# Side-chain changes in a minibinder against cyanophage Pam3 gp18

The target is a cyanophage baseplate Pam3 plug gp18 domain-containing protein, possibly just one domain of it. The site spans several strands and their neighbouring loops, faced by two helices of an 85-residue minibinder.

Target sequence: MIMQQIPVTQSPHQEQTFEFNGTKIRLTLRFNSVGRFWAMDVFELVNQKQICTGQALACGVPLLVRSTQPYFFFLEDESGAELDPMEISDLGTRCFLYIGEKSS

Starting binder: SLQEQLYDFEGKVHSLIDLIYIIDRTKDPERRAKYANYGVEQLAELASMAYDIRKENPDISQESENYLIYQVKRQGEDLIKVINQ

In silico complex, binder last:
Amino acid sequence: MIMQQIPVTQSPHQEQTFEFNGTKIRLTLRFNSVGRFWAMDVFELVNQKQICTGQALACGVPLLVRSTQPYFFFLEDESGAELDPMEISDLGTRCFLYIGEKSS
Amino acid sequence: SLQEQLYDFEGKVHSLIDLIYIIDRTKDPERRAKYANYGVEQLAELASMAYDIRKENPDISQESENYLIYQVKRQGEDLIKVINQ
Repeated sequence: MIMQQIPVTQSPHQEQTFEFNGTKIRLTLRFNSVGRFWAMDVFELVNQKQICTGQALACGVPLLVRSTQPYFFFLEDESGAELDPMEISDLGTRCFLYIGEKSS
Repeated sequence: SLQEQLYDFEGKVHSLIDLIYIIDRTKDPERRAKYANYGVEQLAELASMAYDIRKENPDISQESENYLIYQVKRQGEDLIKVINQ
């Protein structure tokens, strides 16, 4: 089983591409200042398929678990309190994003 | 294309399902309200998306049409339940 940390910054709009288990993924992260949360879009480049749009990031909750994709995202609060990232600066400092393989 | 529209719809459904779970576990009233407001916006977008897909694709299969209708109804009901807790 593979868990891979996704390097993220505090830029309120950031986008990156990476490969996980042979799948090329475009990840977009945006900070929603009205709601004070980070949201993500996940897009598969080869399939040209939008997997999710505006997925709120919360700590301790495996994300995309109900999708058909063989992977999930996980946000970890290193303090252990499972506090969601409510400030721009929380991402990549206190809250770390991972992508992992779903168990079959 | 219809396939791309159905993928986009499904992705929005997944995001809303997860958001409903996040709302349900959020104890702080101010945070819960912020997530709930976002949930209402996401539900409205999902409903609009379902309407646009059906309008633009009048030959859509009954199965796909039923899926669109069901998901908007189900997510709306689930969202209302967690908001009212």

All structures and effects on binding here are a prediction model's presumably reasonable guesses, not measurements. Each step changes the template, meaning the best binder so far.

## Gly11Tyr

Gly11, in helix 1, grazes the target's Ile51, Cys52 and Thr53. True or false: Gly11Tyr weakens predicted binding.

True, greatly, and the binder has no reliable placement. A tyrosine ring probably cannot fit so close to the target strand.

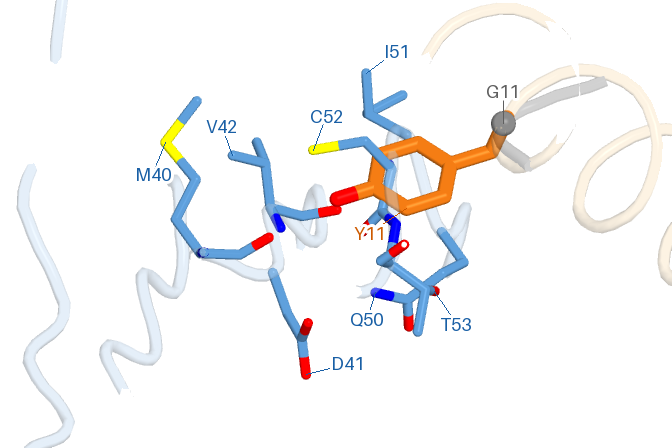
Gly11Tyr overlaid on the template's pose near target Ile51, Cys52 and Thr53, with the old residue gray, the new orange and the target's blue. Dashes in these pictures mark polar contacts in a single prediction; some don't hold up in repeat predictions, and the text doesn't count them.

## Gly11Tyr/Ile22Phe

Gly11 lies beside that strand, while Ile22, further along helix 1, rests on target Ala56 and Ala58. Would swapping the template for Gly11Tyr/Ile22Phe improve predicted binding?

No, it is a large setback, with no convincing complex. Tyr11 does similar damage alone, so the effect of Phe22 is unknown.

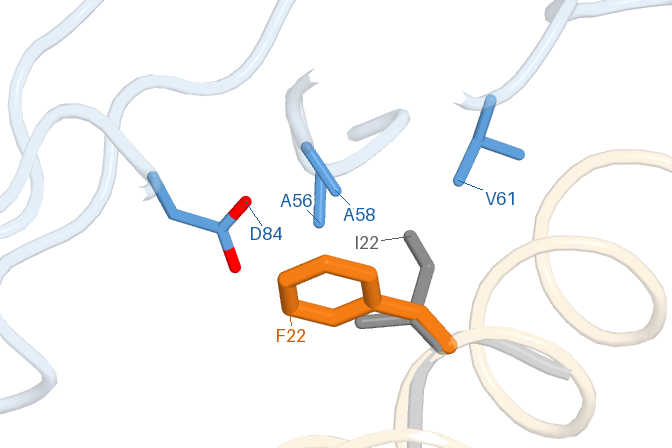
Ile22Phe overlaid on the template's pose near target Ala56, Ala58 and Val61.

## Ser15Leu

Ser15, in helix 1, sits against target Gln55 and hydrogen-bonds to it. Say whether Ser15Leu hurts or helps modelled binding.

It hurts badly, leaving the docking uncertain. Leucine cannot make that bond and may crowd the site.

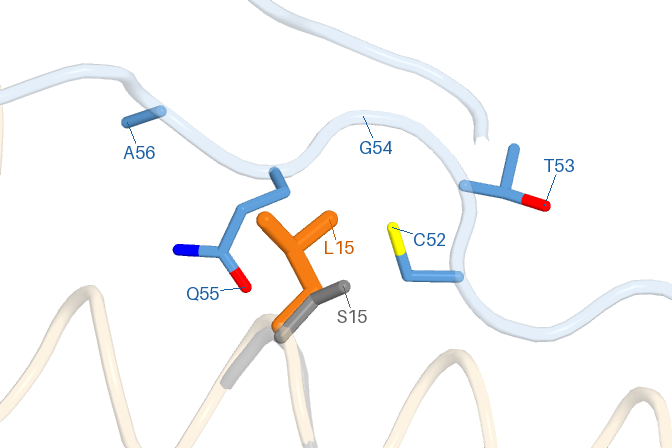
Ser15Leu overlaid on the template's pose near target Gly54 and Gln55.

## Ser15Glu/Tyr38Ile

Ser15 bonds to target Gln55. Tyr38, in helix 2, lies against target Phe37 and hydrogen-bonds to the Gly54 backbone. True or false: Ser15Glu/Tyr38Ile lowers expected affinity.

True, steeply, and no dependable pose emerges. Glutamate may be too long, and isoleucine lacks both ring and hydroxyl, so either could be responsible.

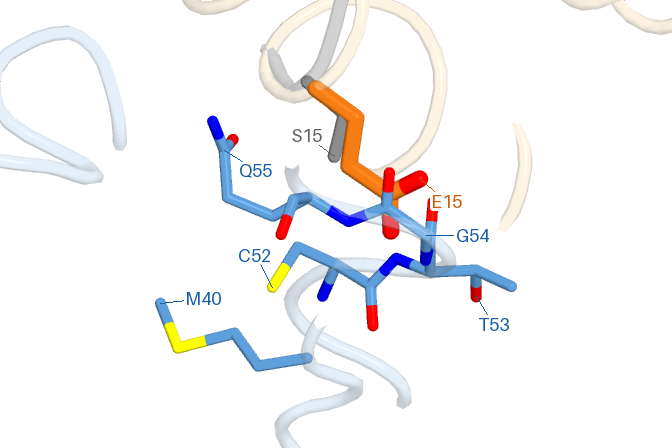
Ser15Glu overlaid on the template's pose near target Thr53 and Gln55.

## His14Asp

His14, in helix 1, contacts Ser67 in a target loop. Would adopting His14Asp improve predicted binding?

Yes, and this variant becomes the template. Asp14 only brushes target Arg66 and Ser67, but binder Asp18 gains a salt bridge to Arg66. Binder Tyr7 gains packing with target Ile51 and a hydrogen bond to Gln69, while binder Ser15 loses its packing with Gln55. Negative charge plausibly suits the arginine's surroundings.

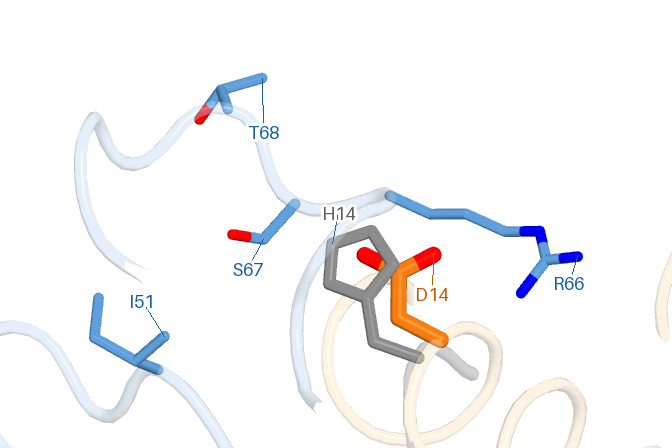
His14Asp beside target Arg66 and Ser67.

## Tyr38His

Tyr38 meets target Phe37 and bonds to the Gly54 backbone. Say whether Tyr38His hurts or helps computed binding.

It hurts severely, and the binder's position becomes unclear. Histidine is aromatic and polar, but probably too short to make both contacts.

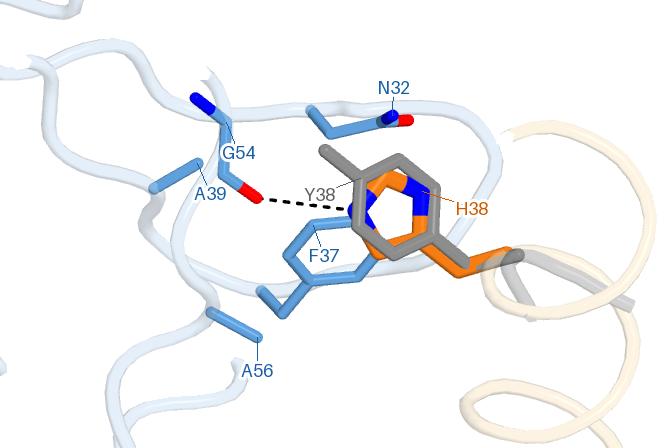
Tyr38His beside target Phe37 and Gly54.

## Ile22His/Arg31Val

Ile22 now touches target Ala58 and Val61. Arg31, in helix 2, hydrogen-bonds to the target backbone at Gly35 and Arg36 and leans on Met86. True or false: Ile22His/Arg31Val makes a weaker predicted binder.

True, far weaker, with no trustworthy pose. A polar ring in a nonpolar patch, the loss of arginine's bonds, or both could explain it.

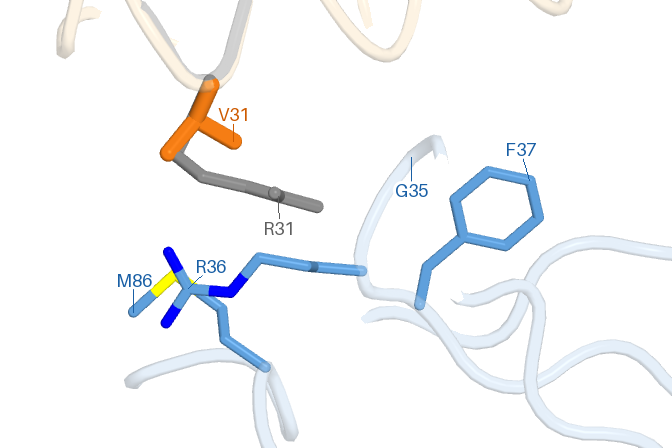
Arg31Val overlaid on the template's pose near target Gly35, Arg36 and Met86.

## Asp18Met/Ile22Leu

Asp18, in helix 1, pairs with target Arg66 and hydrogen-bonds to the Leu64 backbone. Binder Ile22 covers target Ala58 and Val61. Would Asp18Met/Ile22Leu improve on the template's modelled binding?

No, it falls far behind and cannot be placed reliably. Methionine gives up the charge, and leucine's different branching may fit poorly, but the effects are not separated.

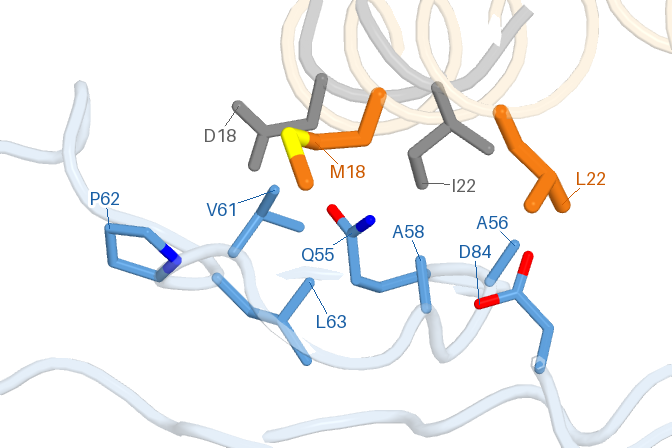
Asp18Met/Ile22Leu near target Gln55, Ala58 and Val61.

## Ile22Val

Ile22 sits on the target's nonpolar Ala58 and Val61. Say whether Ile22Val hurts or helps predicted binding.

It hurts greatly, leaving no credible complex. Valine is just one carbon smaller, which suggests that this patch needs isoleucine's full reach.

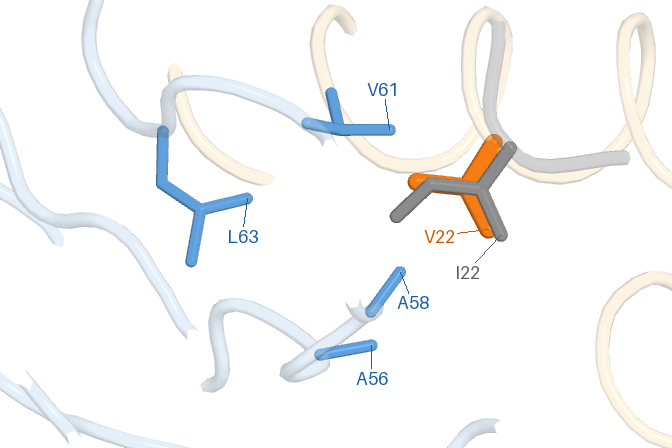
Ile22Val beside target Ala58 and Val61.

## Lys12Gln/Ser15Tyr

In helix 1, Lys12 skims target Thr53 and Ser15 bonds to target Gln55. True or false: Lys12Gln/Ser15Tyr weakens expected binding.

True, by a wide margin, and the docking is unresolved. Every larger residue tried at position 15 accompanies a steep loss, hinting at limited room, though Gln12 may contribute.

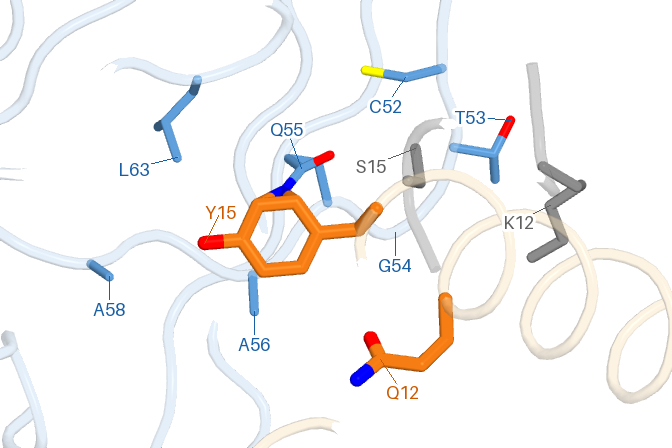
Lys12Gln/Ser15Tyr near target Thr53 and Gln55.

## Tyr38Phe

Tyr38 offers its ring to target Phe37 and its hydroxyl to the Gly54 backbone. Would switching to Tyr38Phe improve computed binding?

No, it is a major setback. Phe38 still meets Phe37, and binder Asp18 gains a hydrogen bond to target Gln55, but the Gly54 bond is gone. The hydroxyl therefore appears to matter greatly.

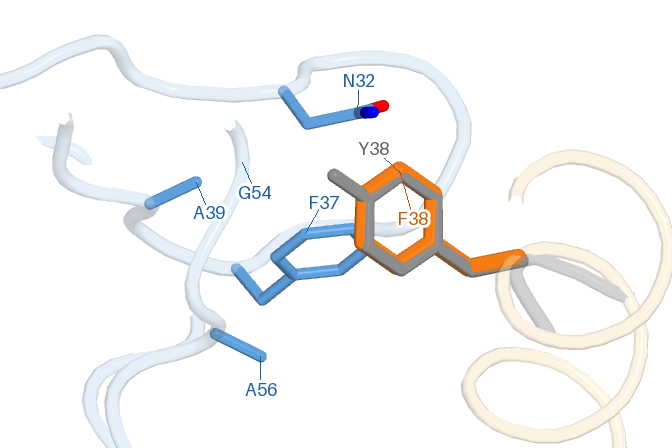
Tyr38Phe beside target Phe37 and Gly54.

## Tyr35Trp

Tyr35, in helix 2, touches target Phe37 and hydrogen-bonds to Asp84. Say whether Tyr35Trp hurts or helps modelled binding.

It helps and is carried forward. Trp35 gives up the Asp84 bond but covers both Phe37 and Ala56 of the target. Target Gln55 also gains packing from binder Ser15 and a hydrogen bond from Asp18. The broader ring's packing probably outweighs the lost bond.

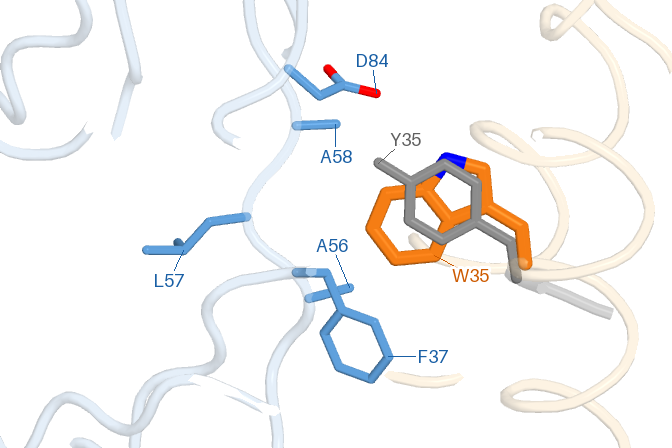
Tyr35Trp near target Phe37, Ala56 and Asp84.

## Tyr7Asp/Lys34Ser

Tyr7, in helix 1, rests against target Lys49. Lys34, in helix 2, bonds to the backbone of target Val34 and touches Gly35. True or false: Tyr7Asp/Lys34Ser weakens predicted binding.

False, it is predicted to be stronger, and both changes join the template. Asp7 keeps the Lys49 contact, and Ser34 hydrogen-bonds to the Gly35 backbone. Charge attraction to the lysine or the new bond could account for the gain.

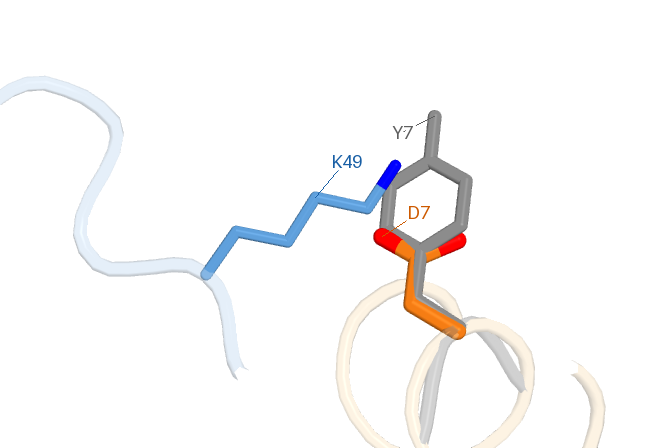
Tyr7Asp beside target Lys49.

## Tyr21Val

Tyr21, in helix 1, lies over target Val61. Would trading the template for Tyr21Val improve expected binding?

No, it is a lateral move, and the template keeps tyrosine. Val21 hardly reaches Val61, suggesting that this contact contributes little.

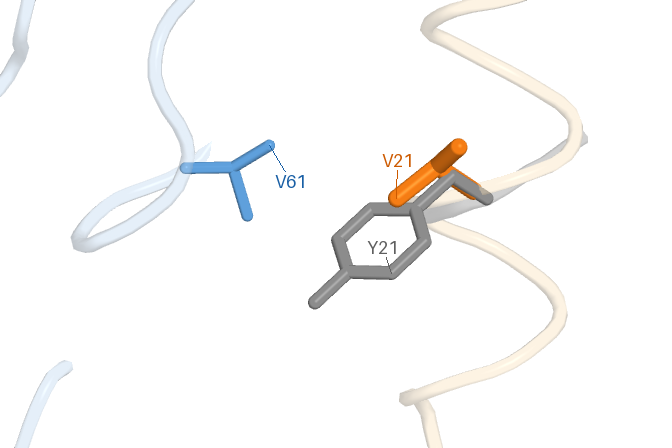
Tyr21Val beside target Val61.

## Asp14Asn/Asp18Leu

Asp14 now contacts target Ser67. Binder Asp18 hydrogen-bonds to target Gln55 and the Leu64 backbone and pairs with Arg66. Say whether Asp14Asn/Asp18Leu hurts or helps computed binding.

It hurts sharply. Asn14 settles against target Arg66 and Leu18 against target Leu63, but Asp18's polar links disappear. Packing seems a poor substitute for them, although losing the charge at position 14 may also matter.

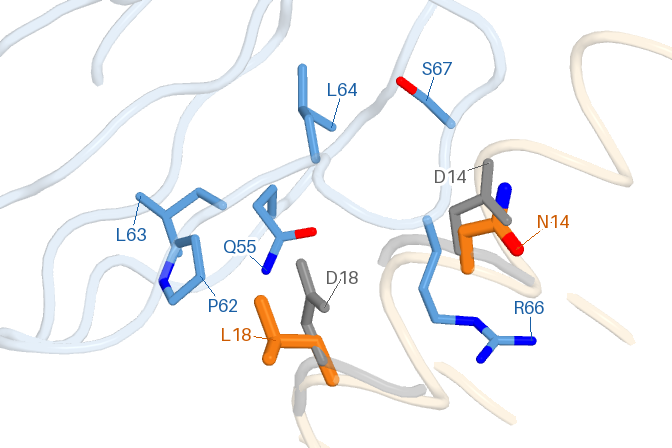
Asp14Asn/Asp18Leu near target Gln55, Leu63, Leu64 and Arg66.

## Glu4Gln/Asp8Ala

Early in helix 1, Glu4 has no consistent target contact and Asp8 just reaches target Gln50. True or false: Glu4Gln/Asp8Ala lowers predicted affinity.

False, predicted affinity rises, and both changes are kept. Gln4 brushes target Gln48, Ala8 nestles against target Gln50, and binder Lys12 gains packing with target Thr53. Shedding one or both charges may let the helix sit closer to the strand.

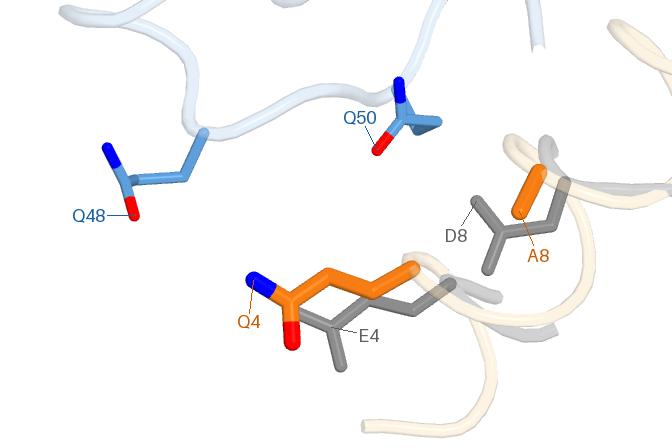
Glu4Gln/Asp8Ala beside target Gln48 and Gln50.

## Tyr21Phe/Tyr38Lys

Tyr21 touches target Val61, while Tyr38 engages target Phe37 and Gly54. Would moving to Tyr21Phe/Tyr38Lys improve modelled binding?

No, it is far worse, with no clear binding mode. Lys38 is the likelier cause, since position 21 tolerates valine while position 38 suffers even with phenylalanine.

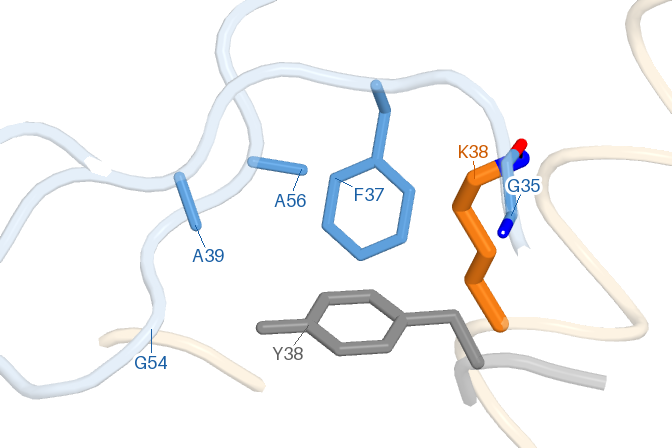
Tyr38Lys near target Phe37 and Gly54.

## Trp35Ile/Tyr38Ser

Trp35 covers target Phe37 and Ala56, and Tyr38 shares Phe37 while bonding to target Gly54. Say whether Trp35Ile/Tyr38Ser hurts or helps predicted binding.

It hurts heavily, and the complex becomes doubtful. Removing both rings probably uncovers Phe37, and serine is likely too short to reach Gly54.

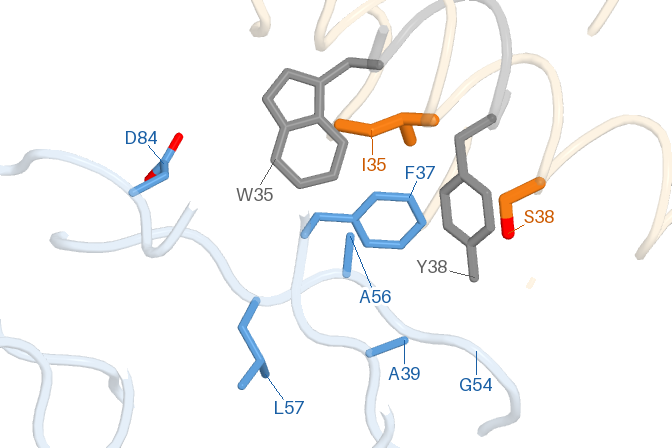
Trp35Ile/Tyr38Ser near target Phe37, Gly54 and Ala56.

## Asp18Glu/Arg31Phe

Asp18 bonds to target Gln55 and the Leu64 backbone. Binder Arg31 bonds to the target backbone at Gly35 and Arg36 and touches Met86. True or false: Asp18Glu/Arg31Phe weakens expected binding.

True, greatly. Glu18 keeps both bonds and adds contacts with target Leu63 and the Val65 backbone. Phe31 meets target Leu83, Asp84 and Met86, but lacks arginine's bonds. Binder Glu30 gains a salt bridge to target Arg36 and packing with Met86. Binder Asp14 shifts from target Ser67 to Arg66, and binder Ala8 leaves target Gln50. With so many gains, the contacts do not readily explain the drop, though the lost backbone bonds may matter.

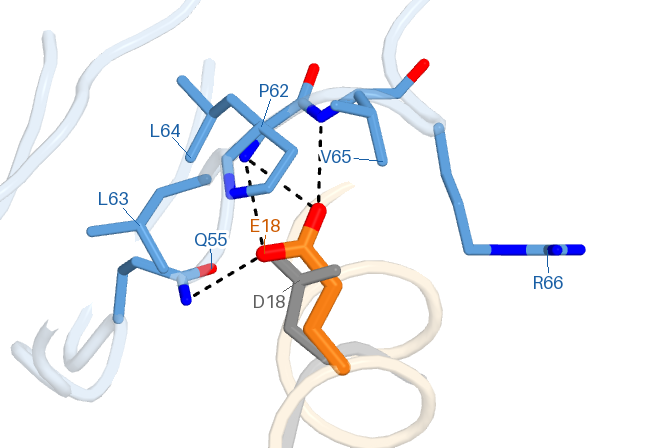
Asp18Glu near target Gln55, Leu63, Leu64 and Val65.

## Glu4Gln/Tyr7Asp/Asp8Ala/His14Asp/Lys34Ser/Tyr35Trp

The best design carries these changes. It has a confidently modelled interface and is predicted to bind far better than the start.

Final binder: SLQQQLDAFEGKVDSLIDLIYIIDRTKDPERRASWANYGVEQLAELASMAYDIRKENPDISQESENYLIYQVKRQGEDLIKVINQ

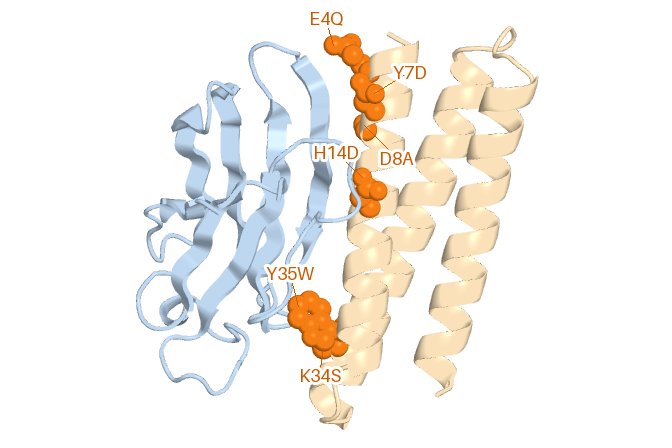
The final complex, with the target pale blue, the binder pale orange and side chains that differ from the start as orange spheres.

## What this target wants from a binder

On helix 1, the predictions favor small residues facing the target strand: alanine at 8, glycine at 11 and serine at 15, the last bonding to target Gln55. They favor aspartates at 14 and 18 near the target's Arg66 loop, and isoleucine at 22 against target Ala58. Binder Lys12 bonds to target Thr53 and binder Arg25 to target Cys59 and Asp84, though neither is tested alone. Position 21 accepts tyrosine or valine.

On helix 2, they favor tryptophan at 35 and tyrosine at 38 around target Phe37, with the tyrosine hydroxyl reaching the Gly54 backbone. Binder Arg31 and Ser34 supply hydrogen bonds to the target backbone around Gly35. Gln4 with Ala8, and Asp7 with Ser34, are supported only as pairs.

The predictions argue against bulk at 11 or 15, shortening Ile22 and replacing Tyr38, even conservatively. Replacing Asp18 or Arg31 also looks risky, although that evidence comes only from combined changes.